# Reading a nanobody interface on a rhodanese-like domain

## The target and its site

The target is a rhodanese-like domain-containing protein from a Saprospiraceae bacterium, and the sequence used may be one domain of it. Rhodanese domains are best known from enzymes that transfer sulfur. All the structures and outcomes here are computed; no laboratory binding measurement supports them.

Target sequence: MDSTCVIPRWQLLKQDLINLDADAFLQAVEQHKNAVLLDVRTKQEFDSGSLPGAKHLNYFSYSFLDELEQLDRSRTYFLFCRTGRRSVRAGILMKNWGFQKLVHLDGGLTALPKSLADL

The binder is a nanobody, a single antibody domain that reaches its target mainly through three loops, CDR1, CDR2 and CDR3. Both chains are numbered sequentially from their first residue.

Starting binder sequence: QVQLVESGGGVVQPGRSLRLSCAASGSTDDIESMGWYRQAPGKQRELVASIPLDDGTKNYADSVKGRFTISRDNSKNTMYLQMNSLKPEDTAVYYCYAIAFNDESVYDVTRPVYWGQGTQVTVSS

In silico complex, binder last:
């Protein structure tokens, strides 16, 4: 614990989530048939390619929170964006709204092997 | 708080251009995305274009792709919508919006959405 320095807020936010590296994340997705793989990038980014089976929910939509309200909060959600910054913020908002089973892709799509990072 | 003021609306003939501006003031450091919605009489509000300030790509409705361009100045306090080849179906009130992420403390996290008052665009012969 660093009592003399202010820890950057995004690092503190990320610590409240379950973060998996690329290999562990992809393995966990395969093992959870009932889970939702949630891409929170923009529509343009999603249309250019995403992980197989991903659902899209644009974090930058003005209605993002209203759309989250329609989701089944009992399901498991695997969250990602390009680098992780948007998906960390989305994950914290979802956690505060009562979603209990959230898993974050640490580093986002840029952390994936090159063959997958350009999906 | 963030205040948004739109300008640049008006009445134009089909095929002409308009440029909308949205000036943001107040607590602008937390803004992470801005954009435009429009609402025609009797219709639902629809996204026109959006621009993330740091991460992500510009987003456009299919009905405006290739005709409209969203941009912002270097100060990141003013956003623009260049509207070319205007059609009668572009007639609407255009609303600027901004999305912020407020994380002033470890435990005080919110995502407010701010709206302008709207500016009328009318495309008619």
């Amino acid at each position: 614990m660093d009592s003399t320095c202010v820890i950057p807020r995004w690092q503190l936010l990320k610590q409240d989530l379950i973060n998996l590296d690329a290999d562990a994340f992809l393995q966990a997705v395969e093992q959870h048939k009932n889970a939702v793989l949630l891409d929170v990038r923009t529509k343009q980014e999603f249309d250019s390619g995403s992980l197989p089976g991903a659902k899209h929910l644009n974090y930058f939509s003005y209605s993002f929170l209203d759309e989250l309200e329609q989701l089944d909060r009992s399901r498991t959600y695997f969250l990602f964006c390009r680098t992780g910054r948007r998906s960390v913020r989305a994950g914290i908002l979802m956690k505060n709204w009562g979603f209990q089973k959230l898993v974050h892709l640490d580093g986002g799509l840029t952390a994936l092997p090159k063959s997958l990072a350009d999906l | 708080q963030v205040q948004l003021v739109e300008s640049g609306g008006g009445v134009v003939q089909p095929g002409r251009s308009l440029r909308l501006s949205c000036a943001a003031s107040g607590s602008t450091d937390d803004i992470e995305s801005m954009g435009w919605y429009r609402q025609a009489p009797g219709k639902q509000r629809e996204l026109v274009a959006s621009i993330p300030l740091d991460d992500g790509t510009k987003n456009y409705a299919d009905s405006v792709k290739g005709r409209f361009t969203i941009s912002r100045d270097n100060s990141k306090n003013t956003m623009y919508l260049q509207m070319n080849s205007l059609k009668p179906e572009d007639t609407a009130v255009y609303y600027c919006y901004a999305i912020a992420f407020n994380d002033e403390s470890v435990y005080d996290v919110t995502r407010p959405v701010y709206w302008g008052q709207g500016t009328q665009v009318t495309v008619s012969s």

The modelled site on the target mixes several surfaces. Helices supply the greasy residues L13, F64, L65, I92 and L93, along with the positive charges R9, R85, R86 and R89. A loop running from Y59 to Y62 adds aromatic rings and exposed backbone. T42, Q44 and E45 form a more polar edge. Each design below is compared with the parent, meaning the best design so far.

## Around F60, R85 and Y62

What happens when S33L in CDR1, D54E in CDR2 and V113N in CDR3 are made together?

The design is predicted to be helpful and becomes the new parent. L33 packs against the target's F60, as S33 did, and E54 stays against R85, as D54 did. N113 keeps V113's contact with Y62 and adds a side-chain hydrogen bond to that residue's backbone. Elsewhere, the binder's R111 loses its contact with L65. The added polar bond may contribute, but the three substitutions arrive together and none can be credited alone.

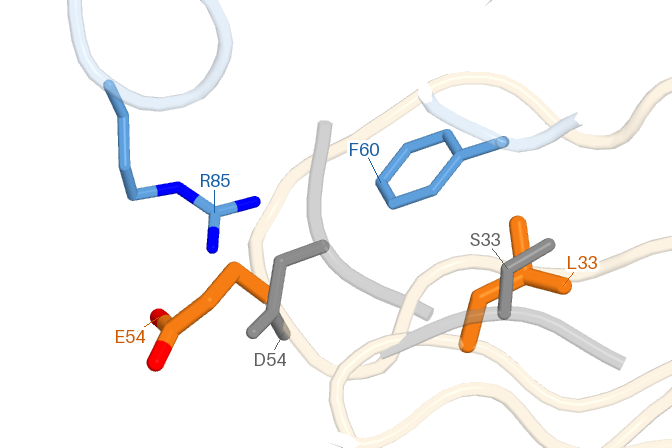
Close-up of S33L and D54E near the target's F60 and R85, with old side chains gray, new ones orange and target residues blue. These views use one predicted model apiece and draw its polar contacts as dashes; only those that persist from model to model count as bonds in the text.

## CDR3 between the helices and the Y59–S61 loop

How does the new parent respond to P52I in CDR2 with V109P and R111Y in CDR3?

This design ranks far lower, so the parent stays. In the parent, P52 rests on F60, V109 packs against I92 and L93, and R111 touches Y59, F64 and L93 while its side chain hydrogen-bonds to the backbone of Y59 and S61. The variant's complex is not modelled with confidence, so its new contacts cannot be read. One possible factor is that tyrosine lacks arginine's positive charge, but the trio does not isolate it.

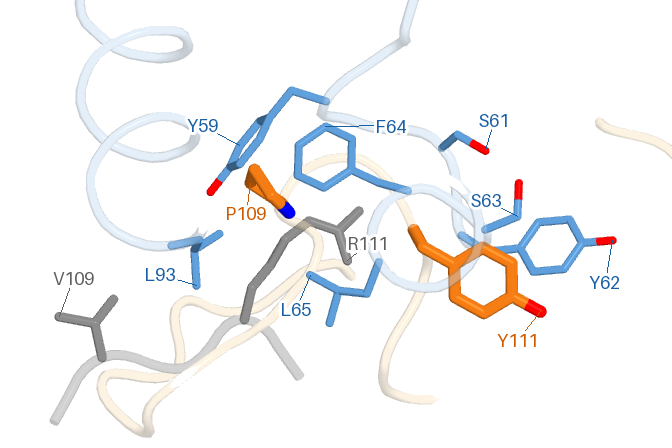
Close-up of V109P and R111Y, laid onto the earlier design's pose, near the target's Y59, F64, L65 and L93.

What if three CDR3 side chains shrink at once, through D103A, V106G and R111N?

The combination is computed to be strongly unfavorable and is not carried forward. The parent's D103 forms a salt bridge with R9, V106 packs on L13, D16 and I92, and R111 holds the Y59–S61 loop. In the variant, A103 makes only a backbone hydrogen bond to N96, G106 grazes L65 and L93, and N111 has no lasting contact. The binder also settles in a different pose. Smaller side chains probably leave too little to hold the original arrangement, though which loss matters most is unresolved.

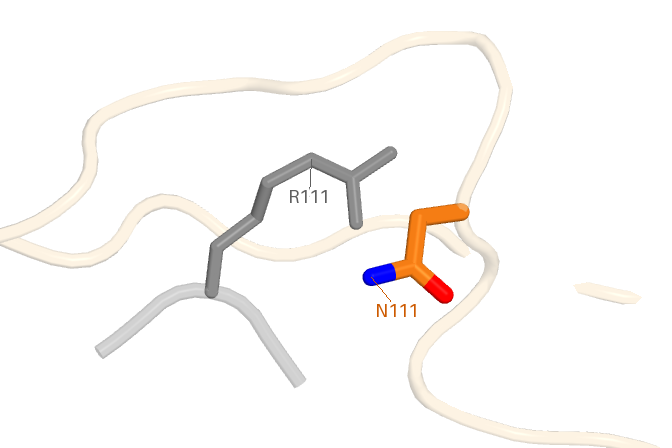
Close-up of R111N with the old binder laid onto the new pose; no target residue is close enough to be drawn.

Can V106R and R111S, which place a positive charge at one CDR3 position and remove one at another, work as a pair?

They are expected to hurt, and by a large margin; the parent is unchanged. V106 sits against L13, D16 and I92, and its backbone hydrogen-bonds to N96. R111 makes its usual contacts with the Y59–S61 loop and the greasy residues nearby. No reliable pose emerges for the variant. A long, charged arginine is probably a poor match for V106's largely greasy surroundings, but the effect of R111S is mixed in.

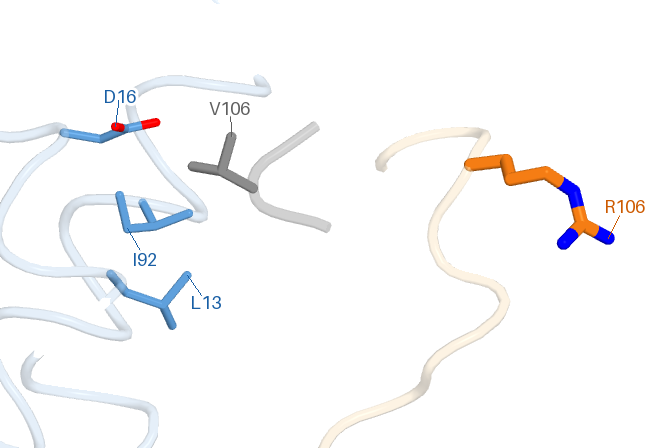
Close-up of V106R, laid onto the earlier design's pose, near the target's L13, D16 and I92.

## CDR3 beside F60 and Y62

What does I99P do to the part of CDR3 that meets F60?

It ranks higher, and P99 is carried into the new parent. I99 packs on F60, whereas P99 only grazes it. Meanwhile, the binder's Y97 gains a side-chain hydrogen bond to the backbone of F60, and D103 loses its backbone hydrogen bond to R9. With one bond gained and another lost, the contacts do not clearly explain the improvement.

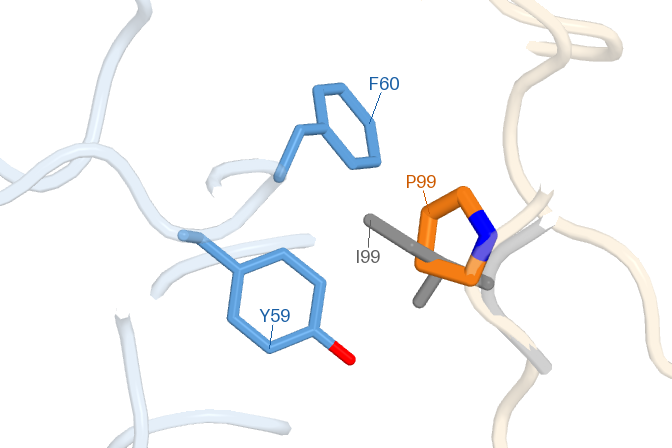
Close-up of I99P near the target's Y59 and F60.

Would N113R, a longer and positively charged side chain at the edge of CDR3, improve on N113?

The substitution is predicted to be very harmful, and N113 stays. R113 preserves the contact with Y62 and the side-chain hydrogen bond to its backbone, and even gains a salt bridge with D66. Yet the binder's V106 loses its packing on L13 and D16 and its backbone bond to N96. The bulk of arginine may disturb the neighboring fit, so a new salt bridge is no guarantee of a better design.

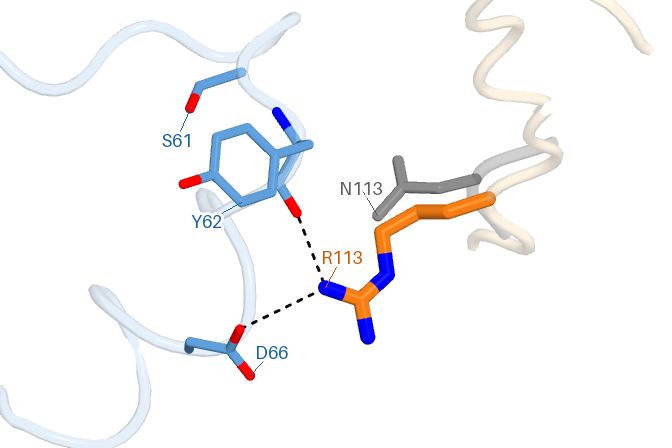
Close-up of N113R near the target's S61, Y62 and D66.

## CDR2 along the polar and charged edge

What follows from N59L, a polar-to-greasy substitution in CDR2?

It ranks far lower than the parent and is dropped. N59 has only slight contact with T42 and Q44, and L59 has no steady contact at all. V106 also gives up its packing on D16. A greasy side chain may be poorly suited to this polar edge, but such small changes do not account for so large a predicted loss.

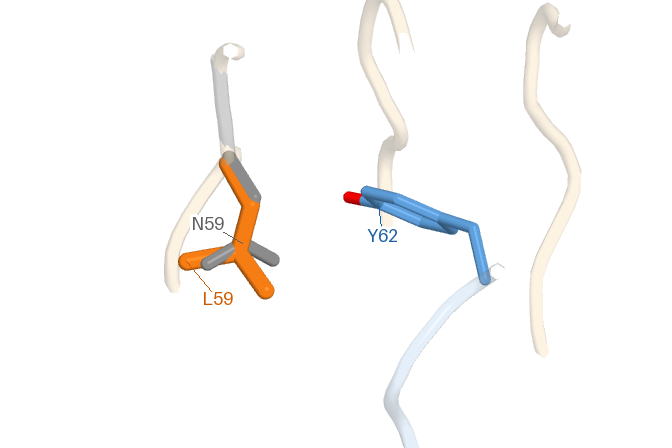
Close-up of N59L near the target's Y62, with the old binder laid onto the new pose.

Do the closely related side chains in D55E and F101Y, joined by R111T, preserve the interface?

The design is computed to be far less favorable, and the parent remains. D55 in CDR2 forms a salt bridge with R82 and a hydrogen bond with T83. In CDR3, F101 packs on L13, R89 and L93, while R111 engages the Y59–S61 loop. The variant lacks a trustworthy pose, so its replacement contacts are unknown. Threonine is much smaller than arginine and uncharged, which may weaken position 111, but the trio cannot show whether D55E or F101Y is tolerated.

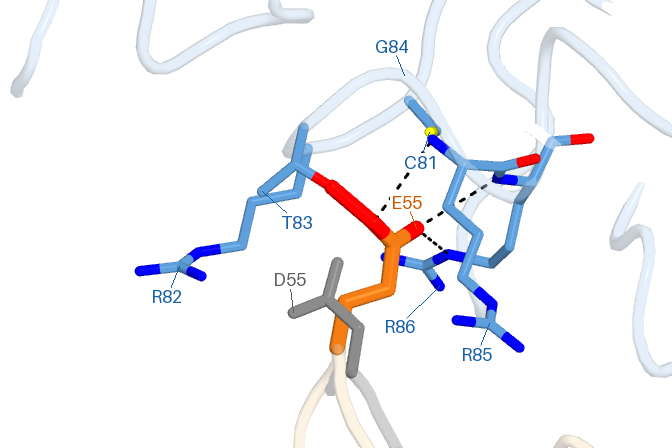
Close-up of D55E near the target's R82, T83, R85 and R86.

How does the parent fare with E54L in CDR2 and Y107H in CDR3?

It is expected to be hurt badly, so neither substitution is kept. E54 forms a salt bridge with R85; L54 still packs there but has no charge to pair with the arginine. Residue 107 grazes N96 before and after. The binder's D55 also loses its salt bridge with R82, and N113 its packing on Y62. The missing negative charge is a likely contributor, though Y107H is not separated from it.

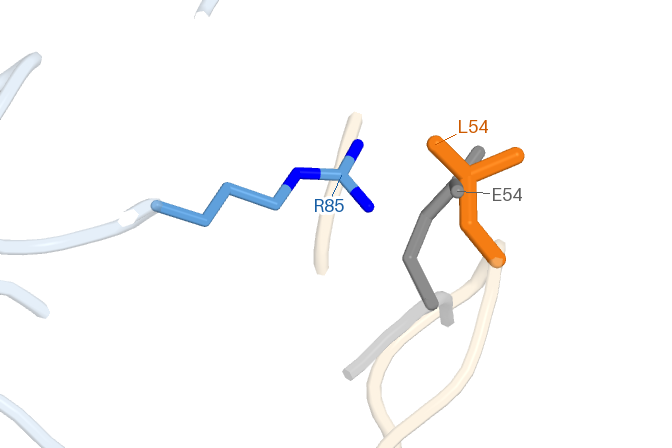
Close-up of E54L near the target's R85.

## From F60 across to the I92–L93 helix

What happens with L33I in CDR1 and Y97D plus S105T in CDR3?

The trio ranks far lower, leaving the parent in place. L33 packs on F60, Y97 packs on Y62 and hydrogen-bonds through its side chain to the backbone of F60 and Y62, and S105 lightly touches R9. The variant's pose is too uncertain to say what replaces these contacts. Aspartate lacks tyrosine's aromatic ring, a plausible weakness beside Y62, but the other two changes may also matter.

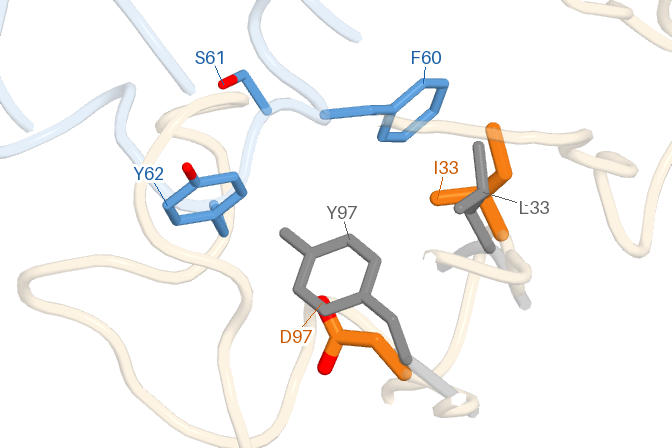
Close-up of L33I and Y97D, laid onto the earlier design's pose, near the target's F60, S61 and Y62.

Does V106L, which exchanges one greasy CDR3 side chain for a slightly larger one, change the outcome?

It is predicted to be harmless, ranking about level with the parent, which therefore keeps V106. L106 still packs on L13, and its backbone keeps the hydrogen bond to N96, while the packing on D16 and I92 fades. Preserving greasy character probably helps explain the small effect.

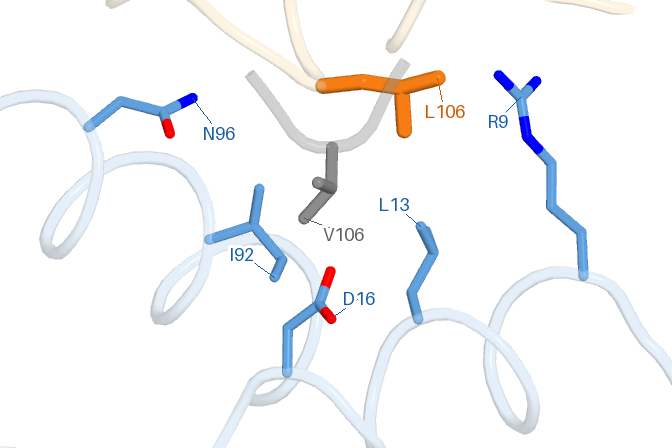
Close-up of V106L near the target's L13, D16, I92 and N96.

What does V109R do where CDR3 faces the helix carrying I92 and L93?

This single substitution is computed to be strongly unfavorable, and V109 remains. Valine packs on both of those greasy residues. With arginine, the model gives no dependable pose from which to read contacts. The likely problem is a large, charged side chain replacing a compact greasy one.

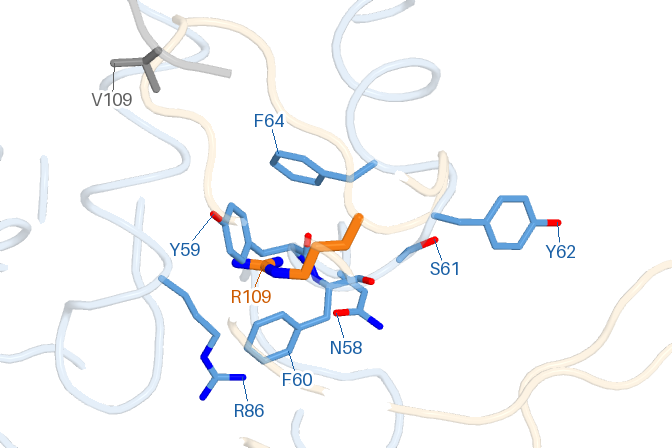
Close-up of V109R, laid onto the earlier design's pose, near the target's Y59, F60, F64 and R86.

## Position 111 and its neighbors

Can Y111 serve in place of R111 when V106L and Y107K accompany it?

The design is predicted to be harmful, by a plain rather than a large margin, and is set aside. Y111 packs on Y59, F64, L65 and L93, more greasy contact than R111 has in the parent, but its side chain bonds only to the backbone of Y59, no longer to S61. L106 touches its surroundings lightly, and K107 still grazes N96. The binder's E32 gains a salt bridge with R85, and D103 a backbone hydrogen bond to R9. Because V106L alone is nearly neutral, suspicion shifts to the other two changes or to the combination; the lost polar bond to S61 may contribute.

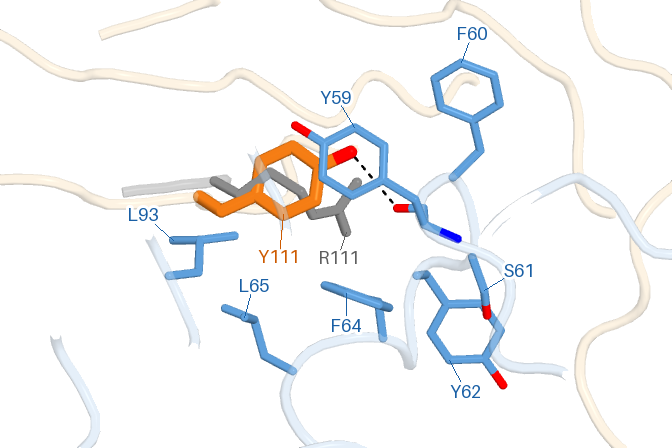
Close-up of R111Y near the target's Y59, S61, F64, L65 and L93.

What does R111L show when nothing else changes?

It ranks far lower, and R111 is retained. The parent's arginine packs on Y59 and L93 and hydrogen-bonds through its side chain to the backbone of Y59 and S61. The leucine version yields no confident arrangement. Leucine is greasy but cannot make those side-chain hydrogen bonds, a likely reason for the predicted loss.

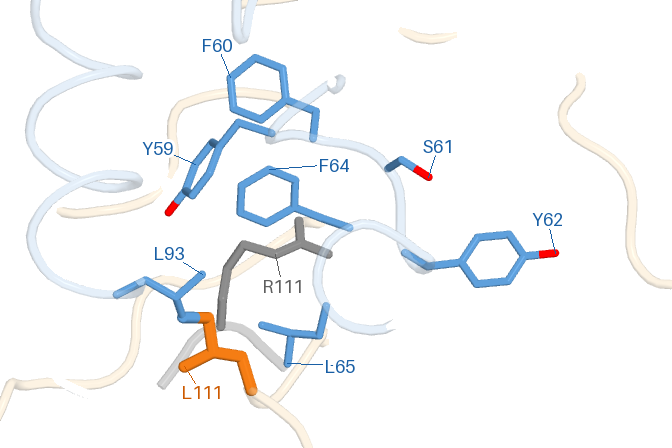
Close-up of R111L near the target's Y59, S61, F64, L65 and L93.

How does the parent take E32P in CDR1 together with V106K and N113G in CDR3?

The three are expected to hurt substantially, and none is adopted. E32 contacts Y59 and R89, with a hydrogen bond to the former and a salt bridge to the latter. V106 packs on L13, D16 and I92, and N113 hydrogen-bonds to the backbone of Y62. The new complex is not resolved confidently. Proline has no charge to offer R89, which may matter, but the blame cannot be divided among the three.

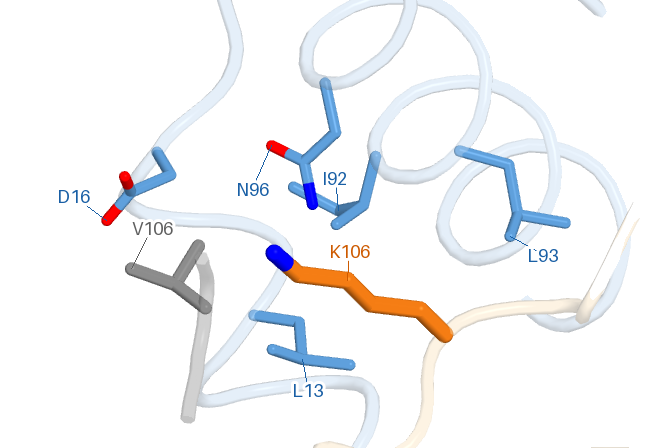
Close-up of V106K, laid onto the earlier design's pose, near the target's L13, D16, I92 and N96.

Is an aromatic side chain a workable alternative in R111F, made alongside L33S?

The pair is computed to be far less favorable, so the parent holds. F111 packs on Y59, F64, L65 and L93, but the hydrogen bonds to the loop backbone disappear. S33 still touches F60. Elsewhere, Y97 loses its bond to F60's backbone, V106 its packing on L13, and V109 its packing on I92. Phenylalanine has no polar group to replace arginine's hydrogen bonds, which may outweigh its extra greasy contact, though L33S could share responsibility.

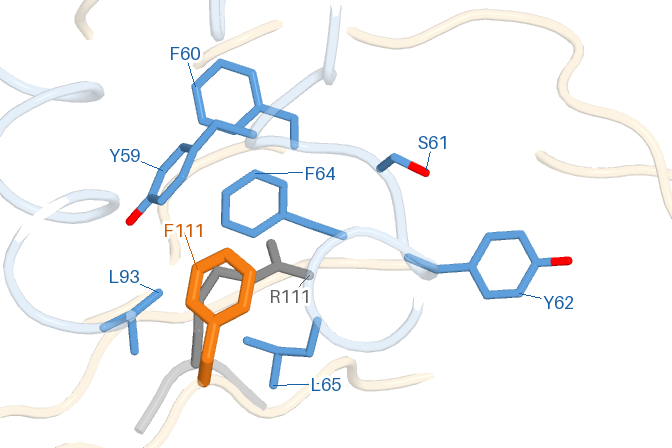
Close-up of R111F near the target's Y59, S61, F64, L65 and L93.

Could R111S, small but polar, be enough by itself?

It is predicted to be very harmful, and arginine stays. R111's packing on Y59 and L93 and its hydrogen bonds to the loop have no readable counterpart, because the variant's pose is unreliable. Serine is polar but much shorter, so it probably cannot cover the same ground.

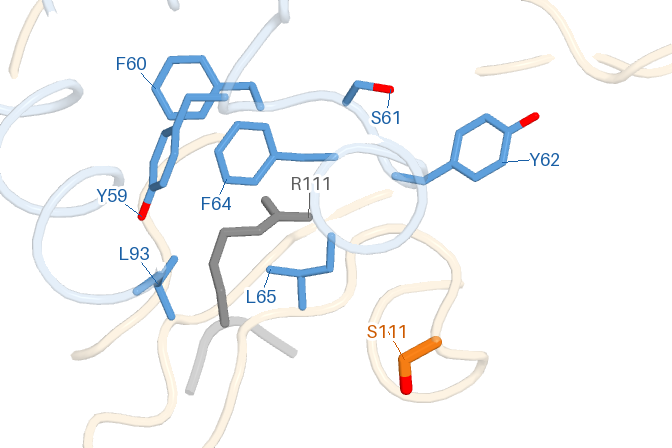
Close-up of R111S, laid onto the earlier design's pose, near the target's Y59, S61, F64, L65 and L93.

## The rim at positions 58 and 104

What changes with K58L in CDR2 and E104R in CDR3, two positions without steady target contact in the parent?

The pair is predicted to be helpful and is carried forward. L58 only brushes Q44, and R104 still makes no lasting contact. The interface therefore does not explain the gain, and neither substitution can be credited separately.

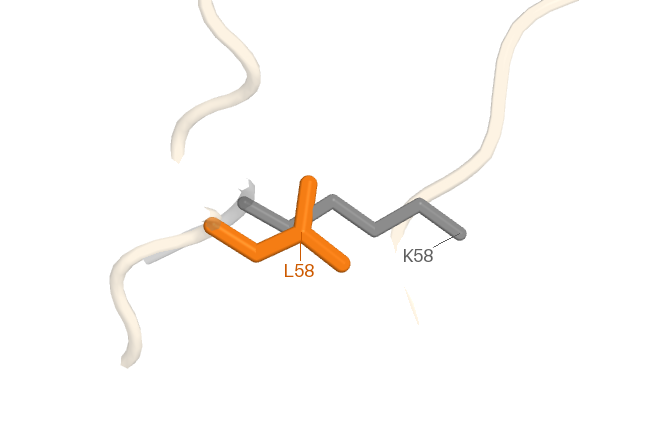
Close-up of K58L; no target residue is close enough to be drawn.

## The resulting design

The best design overall carries S33L, D54E, K58L, I99P, E104R and V113N. It ranks far above the starting binder, and its interface is modelled with confidence.

Final binder sequence: QVQLVESGGGVVQPGRSLRLSCAASGSTDDIELMGWYRQAPGKQRELVASIPLEDGTLNYADSVKGRFTISRDNSKNTMYLQMNSLKPEDTAVYYCYAPAFNDRSVYDVTRPNYWGQGTQVTVSS

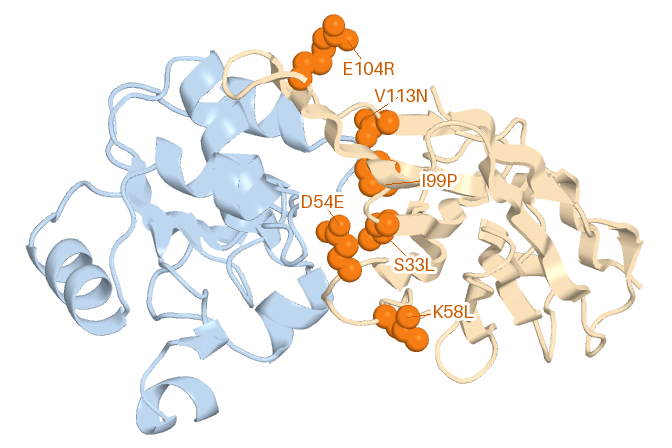
The whole final complex, with the target pale blue, the binder pale orange and the side chains that differ from the start shown as orange spheres.

## What this target wants from a binder

The predictions favor a binder that matches each patch of the site with its own chemistry. The clearest case is position 111, where arginine combines packing on Y59 and L93 with hydrogen bonds to the loop backbone. Leucine and serine each fail there alone, and every other replacement tried belongs to a losing combination. Greasy contact or polarity by itself does not appear to be enough.

Against L13, I92 and L93, the binder's positions 106 and 109 favor compact greasy side chains. Valine and leucine perform about equally at 106. Arginine, lysine and glycine there appear only in losing combinations, so the case against them is suggestive. At 109, arginine alone is strongly unfavorable. F101 also packs on this surface, but its one replacement, tyrosine, is tested only alongside other changes.

Facing the target's arginines, negative charge is the sensible choice: E32 toward R89, E54 toward R85, D55 toward R82 and R86, and D103 toward R9. Designs that remove the charge at 32, 54 or 103 all rank far lower, but each includes other changes.

Near F60 and Y62, the best design uses L33, Y97, P99 and N113. Proline at 99 is supported by a single-substitution test, as is avoiding arginine at 113. The preferences for leucine at 33 and tyrosine at 97 rest on combinations. On the polar edge, N59 is better left alone than changed to leucine, even though its contacts are slight. The gain from L58 and R104 is best treated as a joint result without a clear contact-based cause.

The broader lesson is to preserve contacts that work together. An added salt bridge or a larger greasy surface can still accompany a worse prediction when neighboring contacts are lost.